# Substitutions in a minibinder against a bacterial S26 peptidase

The target is a putative bacterial peptidase of the S26 family.

Target sequence: MLWCCRRRRRWEVQGRSMMPTLSPGDQVLIDPRAYRLTTPQVGDIVLARHPFQSQLYLIKRIQSVDDNSYFLIGDNAPESTDSRVFHAVPLDCIVGKVTSFF

Starting binder sequence: NKIFSKSEAREILKEMFAAMNILNPNGGFAMPEPPEGGMSLNEIKEYYESMRSYLESYLDSKSPEARRLAKEALAALEKVYKKYLQ

Predicted complex (target, then binder):
Amino acid sequence: MLWCCRRRRRWEVQGRSMMPTLSPGDQVLIDPRAYRLTTPQVGDIVLARHPFQSQLYLIKRIQSVDDNSYFLIGDNAPESTDSRVFHAVPLDCIVGKVTSFF
Amino acid sequence: NKIFSKSEAREILKEMFAAMNILNPNGGFAMPEPPEGGMSLNEIKEYYESMRSYLESYLDSKSPEARRLAKEALAALEKVYKKYLQ
Repeated sequence: MLWCCRRRRRWEVQGRSMMPTLSPGDQVLIDPRAYRLTTPQVGDIVLARHPFQSQLYLIKRIQSVDDNSYFLIGDNAPESTDSRVFHAVPLDCIVGKVTSFF
Repeated sequence: NKIFSKSEAREILKEMFAAMNILNPNGGFAMPEPPEGGMSLNEIKEYYESMRSYLESYLDSKSPEARRLAKEALAALEKVYKKYLQ
């Protein structure tokens, strides 16, 4: 997985699950070092690996944290497939924090 | 062994994500920007395999609509495979 070790890369939002905060085609920058010294917090928008599909990545907001488990939810909740379906994810699924939108 | 340029890789990934969005437009997937050196055929095939596996998991869905959309999405994904990845 050579890509997971890269320093920084732009990612493009696919679909509507983070509307109105992020729209399809929006570019985001990921800070992979945001959580070196702190843990992800409720309200952070993160890039996460899909827990069951190794090459698929998700942009979601952290709704709750419980014992190193992070419940992810889309800002467009009625139109989002998230932890309500695939459950909370562990810290090692969280690649980094979304810090900029374009 | 084949290397797709950055722009070619972006086009292929966009077509593959478009296929995914037939079933799950609200999954929240993110498409990576391909690196400046492009992507190998094998790297793109890894995305294809993950996407195929994801879509196949819906073929046994209790929702008839999800089963139908999964079949349609898989057909679209296979067209991308045949066009670029064979």

All structures and changes in binding described here come from a computational model, not from measurement.

## Step 1. Pro32Phe/Glu43Tyr

With Pro32Phe/Glu43Tyr in the binder, computed binding goes down, so the starting design remains the reference. Phe32 keeps the proline's contact with target Trp11 and adds target Arg9, while position 43 has no lasting contact before or after. Binder Lys14 even gains a salt bridge to target Glu12. The contacts do not explain the decline.

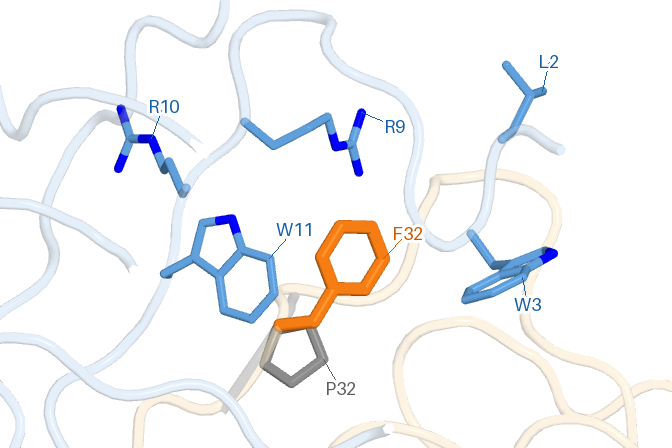
Pro32Phe, with the old side chain gray, the new one orange and target residues, including Arg9 and Trp11, blue. Throughout, dashed lines are the polar contacts of just the one model drawn; the text goes by what most predictions agree on, which may be fewer bonds.

## Step 2. Phe17His/Ser50Arg

Phe17His/Ser50Arg is predicted to be harmful. His17 still lies against target Gln14, but Arg50 loses the serine's hydrogen bond to the target Gln55 backbone and its contact with target Leu56. Binder residues 26, 28 and 29 also lose backbone hydrogen bonds, suggesting that one or both substitutions unsettle the binding loop.

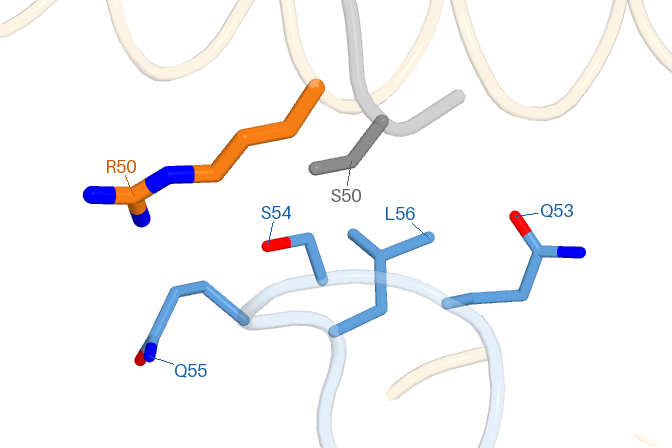
Ser50Arg beside target Gln53, Ser54, Gln55 and Leu56.

## Step 3. Phe29Ser/Met31Tyr

Phe29Ser/Met31Tyr makes the design far less likely to bind, by the model, and its placement on the target becomes uncertain. In the reference, Phe29 covers target Leu56 and Leu58, Met31 lies along target Glu12 and Gln14, and both make backbone hydrogen bonds. Serine may leave the leucines uncovered, or the rigid tyrosine may fit poorly where flexible methionine sits.

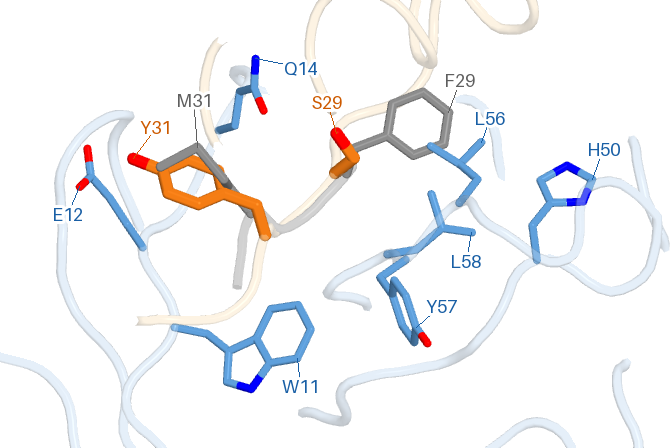
Phe29Ser/Met31Tyr near target Glu12, Gln14, Leu56 and Leu58.

## Step 4. Asn26Thr

Computed binding goes up with Asn26Thr, which becomes the reference. This loop residue keeps its contact with target Glu79 and its backbone hydrogen bond to target Thr81. It trades a hydrogen bond to the Glu79 backbone for another to Thr81, and now also touches target Ser80. Threonine's compact, hydroxyl-bearing side chain seems to suit this polar loop, although binder Ser50 loses its hydrogen bond to target Gln55.

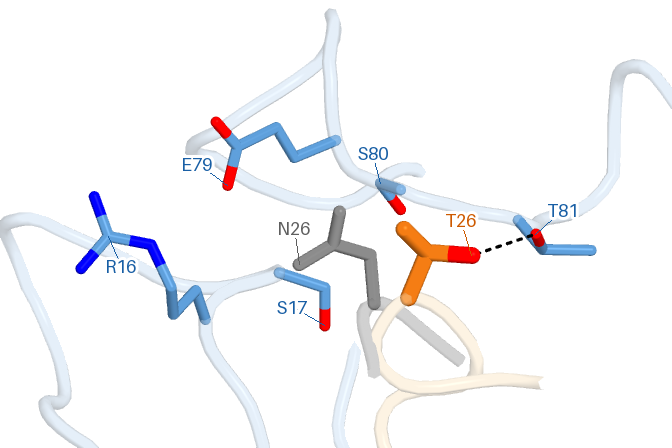
Asn26Thr beside target Glu79, Ser80 and Thr81.

## Step 5. Tyr47Ile/Ser50Ala

Tyr47Ile/Ser50Ala, in the second helix, is predicted to be helpful, and both substitutions are carried forward. Tyr47 touches target Trp3 in the reference, whereas Ile47 only grazes target Gln55 and Leu56. Position 50 shifts its contact from Gln55 to Leu56. A methyl group against leucine is a plausible gain, and alanine favors helices, but neither substitution is tested alone.

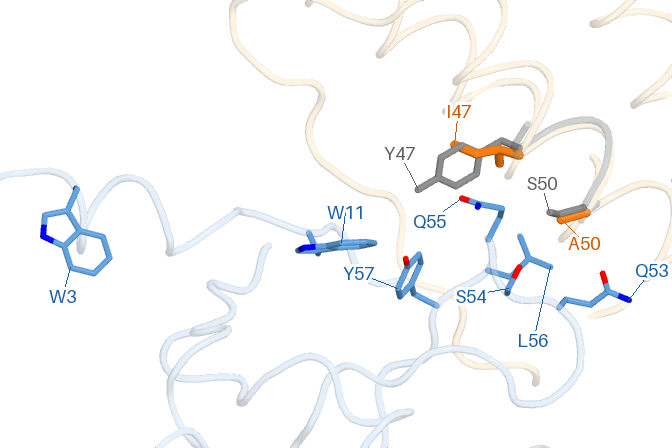
Tyr47Ile/Ser50Ala with target Trp3, Gln55 and Leu56.

## Step 6. Ala30Tyr/Ile47Val

Ala30Tyr/Ile47Val sends computed binding far down, leaving no reliable structure of the complex. In the reference, Ala30 sits on the binder's strand against target Trp11 and Ile59, its backbone hydrogen-bonded to target Tyr57. Since binder Ile47 hardly reaches the target, crowding by the new ring is the likelier cause, though this is an inference.

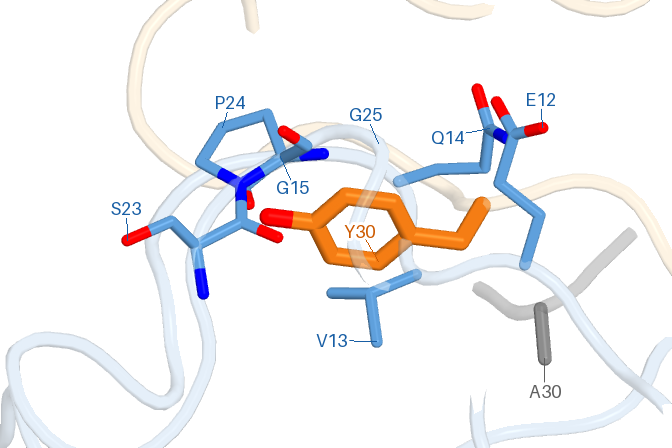
Ala30Tyr overlaid on the reference pose, near target Glu12, Val13 and Gln14.

## Step 7. Gly28Asn

By the model, the Gly28Asn variant is far less likely to bind. Gly28 makes a backbone hydrogen bond with target Ile59, whereas Asn28 only brushes the surrounding surface. Its binder neighbors Gly27 and Phe29 lose their hydrogen bonds to target Lys60 and Gln14. Glycine probably permits a close approach or a backbone shape that a side chain disrupts.

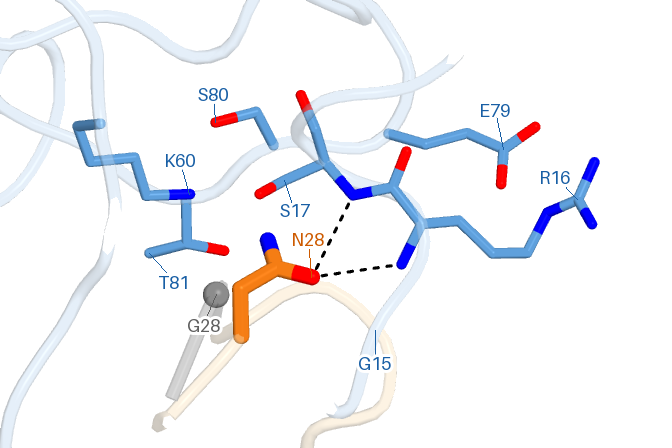
Gly28Asn among target Ser17, Lys60, Glu79 and Thr81.

## Step 8. Gly28Leu

Gly28Leu is predicted to be harmful. Leucine makes contact with target Leu58 and Thr81, but the backbone bond to target Ile59 disappears. Binder Thr26 gains a backbone bond to target Arg16 while losing the one to Thr81, along with its contacts to target Glu79 and Ser80. The added side chain appears to displace the loop.

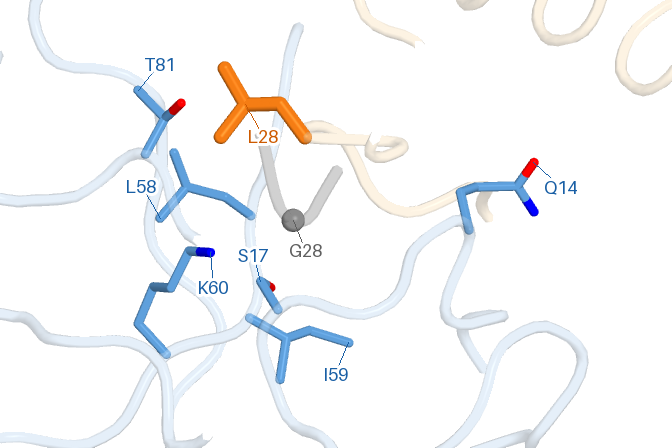
Gly28Leu beside target Leu58, Ile59 and Thr81.

## Step 9. Met20Ile/Phe29Trp

Met20Ile/Phe29Trp leaves computed binding about level and is not adopted. Position 20 stays at the fringe of target Leu56. Trp29 preserves the backbone bond to target Gln14 and the contacts with target His50 and Leu56, and leans on Gln14 in place of Leu58. Another aromatic ring seems able to do much the same job.

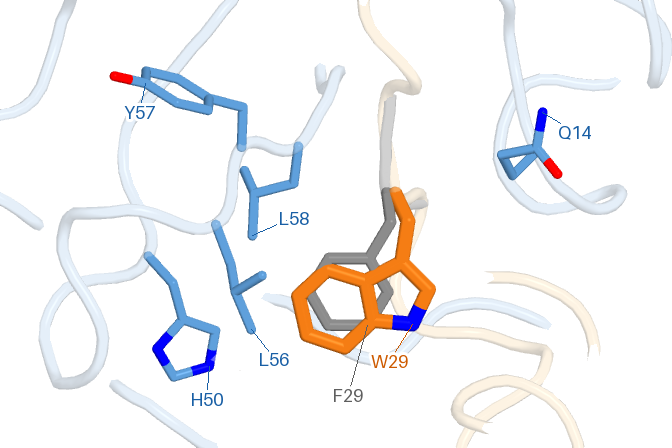
Phe29Trp among target Gln14, His50, Leu56 and Leu58.

## Step 10. Thr26Asn/Ser61Asp

Computed binding drops with Thr26Asn/Ser61Asp. Asn26 retains contact with target Glu79 but loses the threonine's interactions with Ser80 and Thr81, and binder Gly27 loses its bond to target Lys60. Position 61 has no lasting contact in either form. Together with step 4, this points to the loss of threonine as the probable cause.

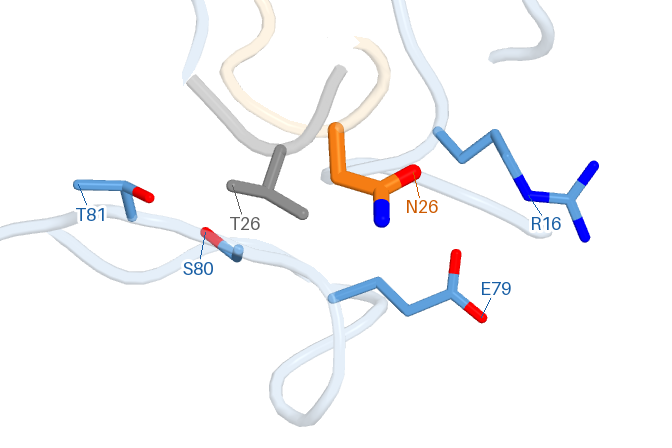
Thr26Asn near target Arg16, Glu79, Ser80 and Thr81.

## Step 11. Ala30Arg

Ala30Arg is predicted to be very harmful, and the model cannot settle on a bound arrangement. Alanine's methyl group fits against the nonpolar target residues Trp11 and Ile59. A long, charged arginine probably finds too little room there and would be costly to bury. This single substitution shows that position 30 is sensitive on its own.

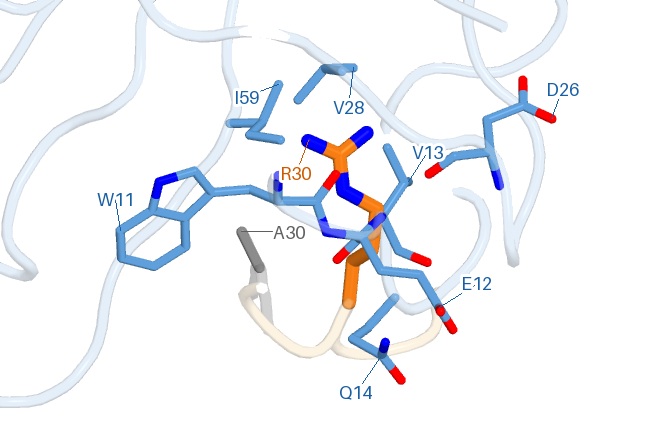
Ala30Arg overlaid on the reference pose, near target Trp11, Val13 and Ile59.

## Step 12. Gly28Thr

With Gly28Thr, the model finds binding less likely. Threonine touches target Leu58 but forfeits the backbone bond to target Ile59, and binder Thr26 loses its hold on target Ser80 and Thr81. Asparagine, leucine and threonine all break the Ile59 bond despite their different chemistry, which suggests that having a side chain here is itself the problem.

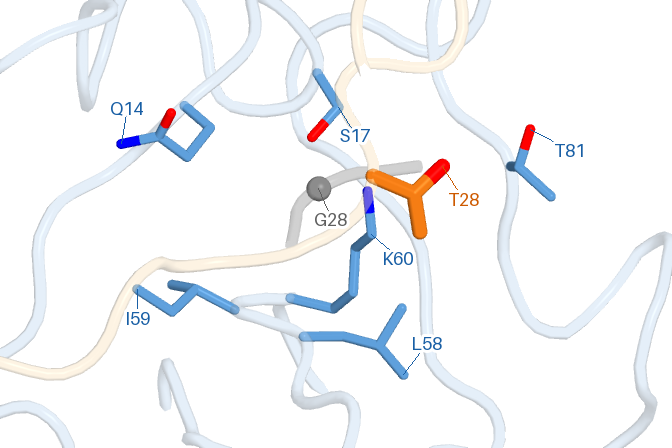
Gly28Thr beside target Leu58, Ile59 and Thr81.

## Step 13. Pro32Asp/Ser53Thr

Computed binding falls sharply with Pro32Asp/Ser53Thr. Asp32 still touches target Trp11, Thr53 touches target Gln53 without the serine's hydrogen bond, and binder Lys14 gains a salt bridge to target Glu12. These modest changes hardly account for so large a fall. Proline's rigid, nonpolar ring may suit the tryptophan better than a carboxylate does.

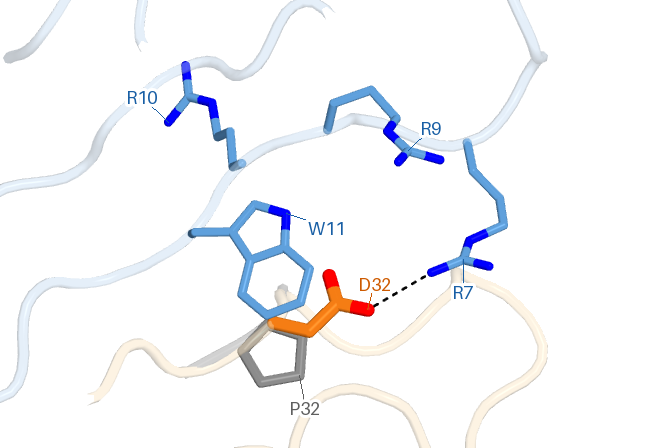
Pro32Asp near target Arg9, Arg10 and Trp11.

## Step 14. Met20Phe/Pro25Leu

Met20Phe/Pro25Leu is more likely to bind, by the model, and becomes the reference. From the first helix, Phe20 rests against target Leu56, which methionine scarcely reaches. Leu25 forms a backbone hydrogen bond with target Arg16, where proline makes only glancing contact. Fuller hydrophobic packing and a less constrained loop could each contribute.

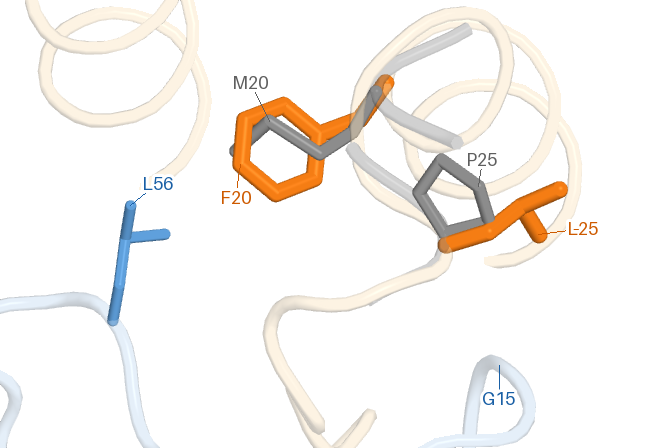
Met20Phe/Pro25Leu with target Gly15 and Leu56.

## Step 15. Leu25Glu

Leu25Glu is predicted to be harmless but brings no clear gain, so leucine stays. Glu25 loses the backbone bond to target Arg16 and only skims target residues 14 to 16. Neither that bond nor a hydrophobic side chain at position 25 therefore seems essential.

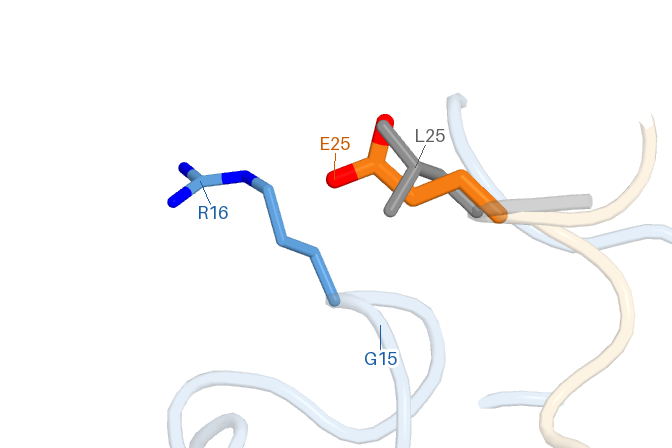
Leu25Glu beside target Gly15 and Arg16.

## Step 16. Gly28Leu/Tyr54Ser

Gly28Leu/Tyr54Ser brings a large drop in computed binding. Leu28 again loses the backbone bond to target Ile59. Ser54 hydrogen-bonds to target Gln53 but gives up the tyrosine's packing against target His50, Gln53 and Leu56, and binder Phe20 also leaves Leu56. The drop exceeds that for Gly28Leu alone, suggesting that the ring matters, although the references differ.

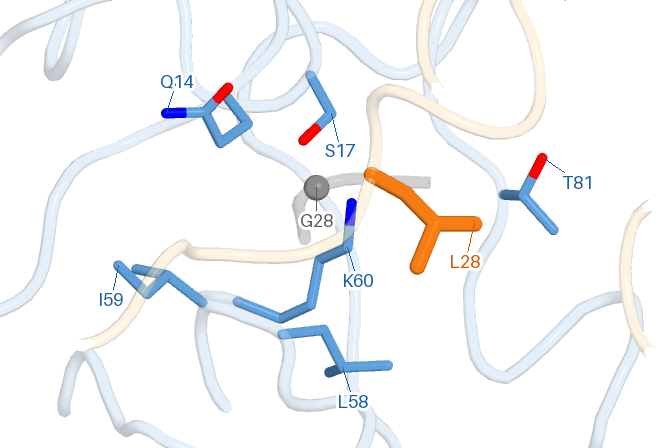
Gly28Leu near target Leu58, Ile59, Lys60 and Thr81.

## Step 17. Phe17His/Asn21His

The model makes Phe17His/Asn21His far less likely to bind. Both positions face target Gln14 from the first helix. His17 keeps touching it, but His21 loses the asparagine's hydrogen bond and finds no stable partner. That lost bond may matter, though His17 also features in the decline at step 2 and could share responsibility.

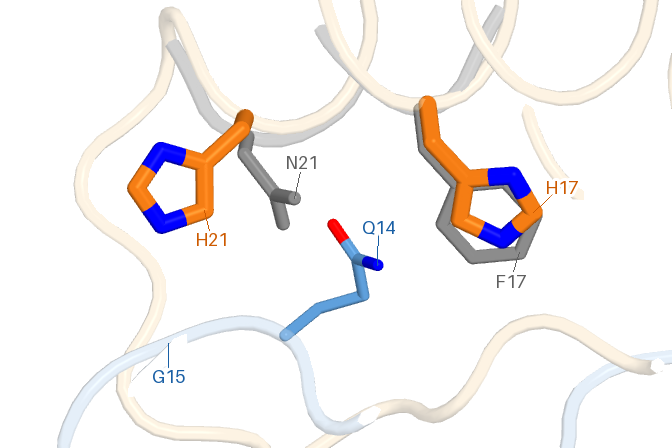
Phe17His/Asn21His beside target Gln14 and Gly15.

## Step 18. Pro32Ser/Ala50Val

Pro32Ser/Ala50Val is predicted to be strongly harmful, and yields no trustworthy bound structure. In the reference, Pro32 meets target Trp11, and Ala50 lies against target Gln55 and Leu56. Serine may loosen the strand, while branched valine may crowd the helix contact. Their effects cannot be separated here.

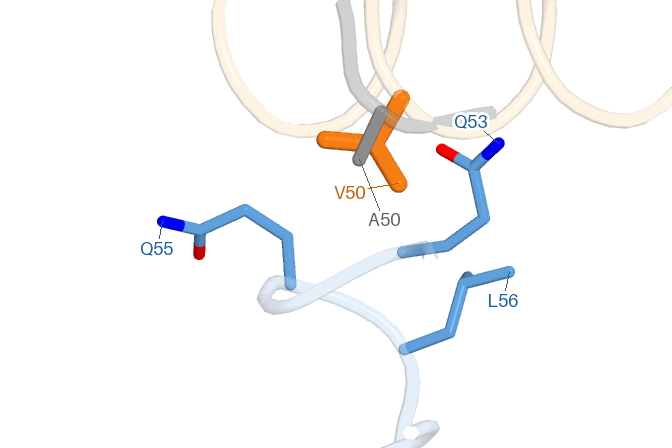
Ala50Val beside target Gln53, Gln55 and Leu56.

## Step 19. Thr26Tyr/Ala30Met

With Thr26Tyr/Ala30Met, computed binding goes down steeply. Tyr26 keeps the backbone bond to target Thr81 but loses threonine's other hydrogen bonds, to target Thr81 and Lys60. Met30 reaches additional target residues, including Val13, Leu47 and Leu58, yet binder Phe29 loses its backbone bond to target Gln14. The wider contact may reflect crowding more than a good fit.

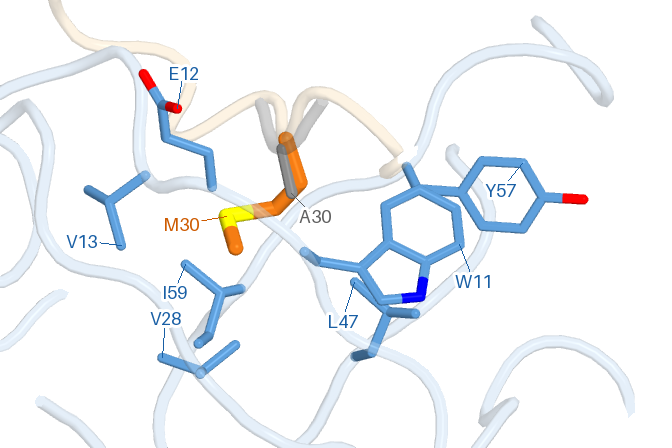
Ala30Met among target Trp11, Val13, Leu47, Tyr57 and Ile59.

## The final design and what this target wants

The best design is the reference from step 14, carrying Met20Phe/Pro25Leu/Asn26Thr/Tyr47Ile/Ser50Ala. Its computed binding is far above that of the start, and its interface is predicted with confidence.

Final binder sequence: NKIFSKSEAREILKEMFAAFNILNLTGGFAMPEPPEGGMSLNEIKEIYEAMRSYLESYLDSKSPEARRLAKEALAALEKVYKKYLQ

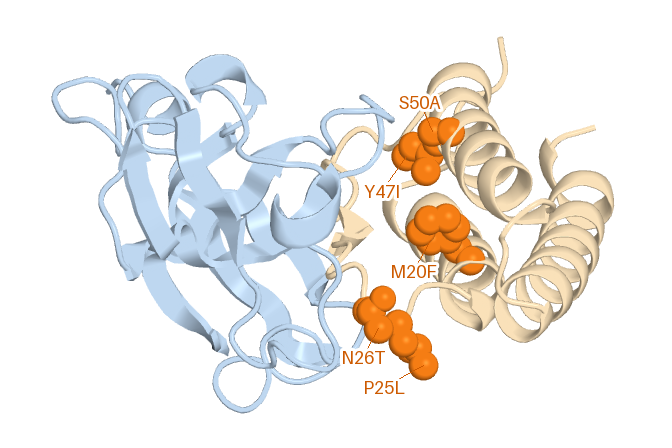
The final complex, with the target pale blue, the binder pale orange and side chains that differ from the start as orange spheres.

The predictions favor a binder whose loop and strand, residues 25 to 33, lie close enough to hydrogen-bond along the target's backbone. They prefer threonine at 26 against target residues 79 to 81, glycine at 28, and alanine at 30 against target Trp11 and Ile59. An aromatic residue at 29, Met31 and Pro32 also appear worth keeping, though the evidence comes from paired substitutions. Position 25 accepts either leucine or glutamate.

On the helices, where the evidence is also from pairs, the model favors surrounding target Leu56 with binder Phe20, a small Ala50 and the ring of Tyr54. Binder Phe17 and Asn21 meet target Gln14, and binder Ser53 hydrogen-bonds to target Gln53.

The predictions argue most clearly against a side chain at 28 or a bulky one at 30. Even where such substitutions add contacts, they cost backbone hydrogen bonds, and computed binding goes down.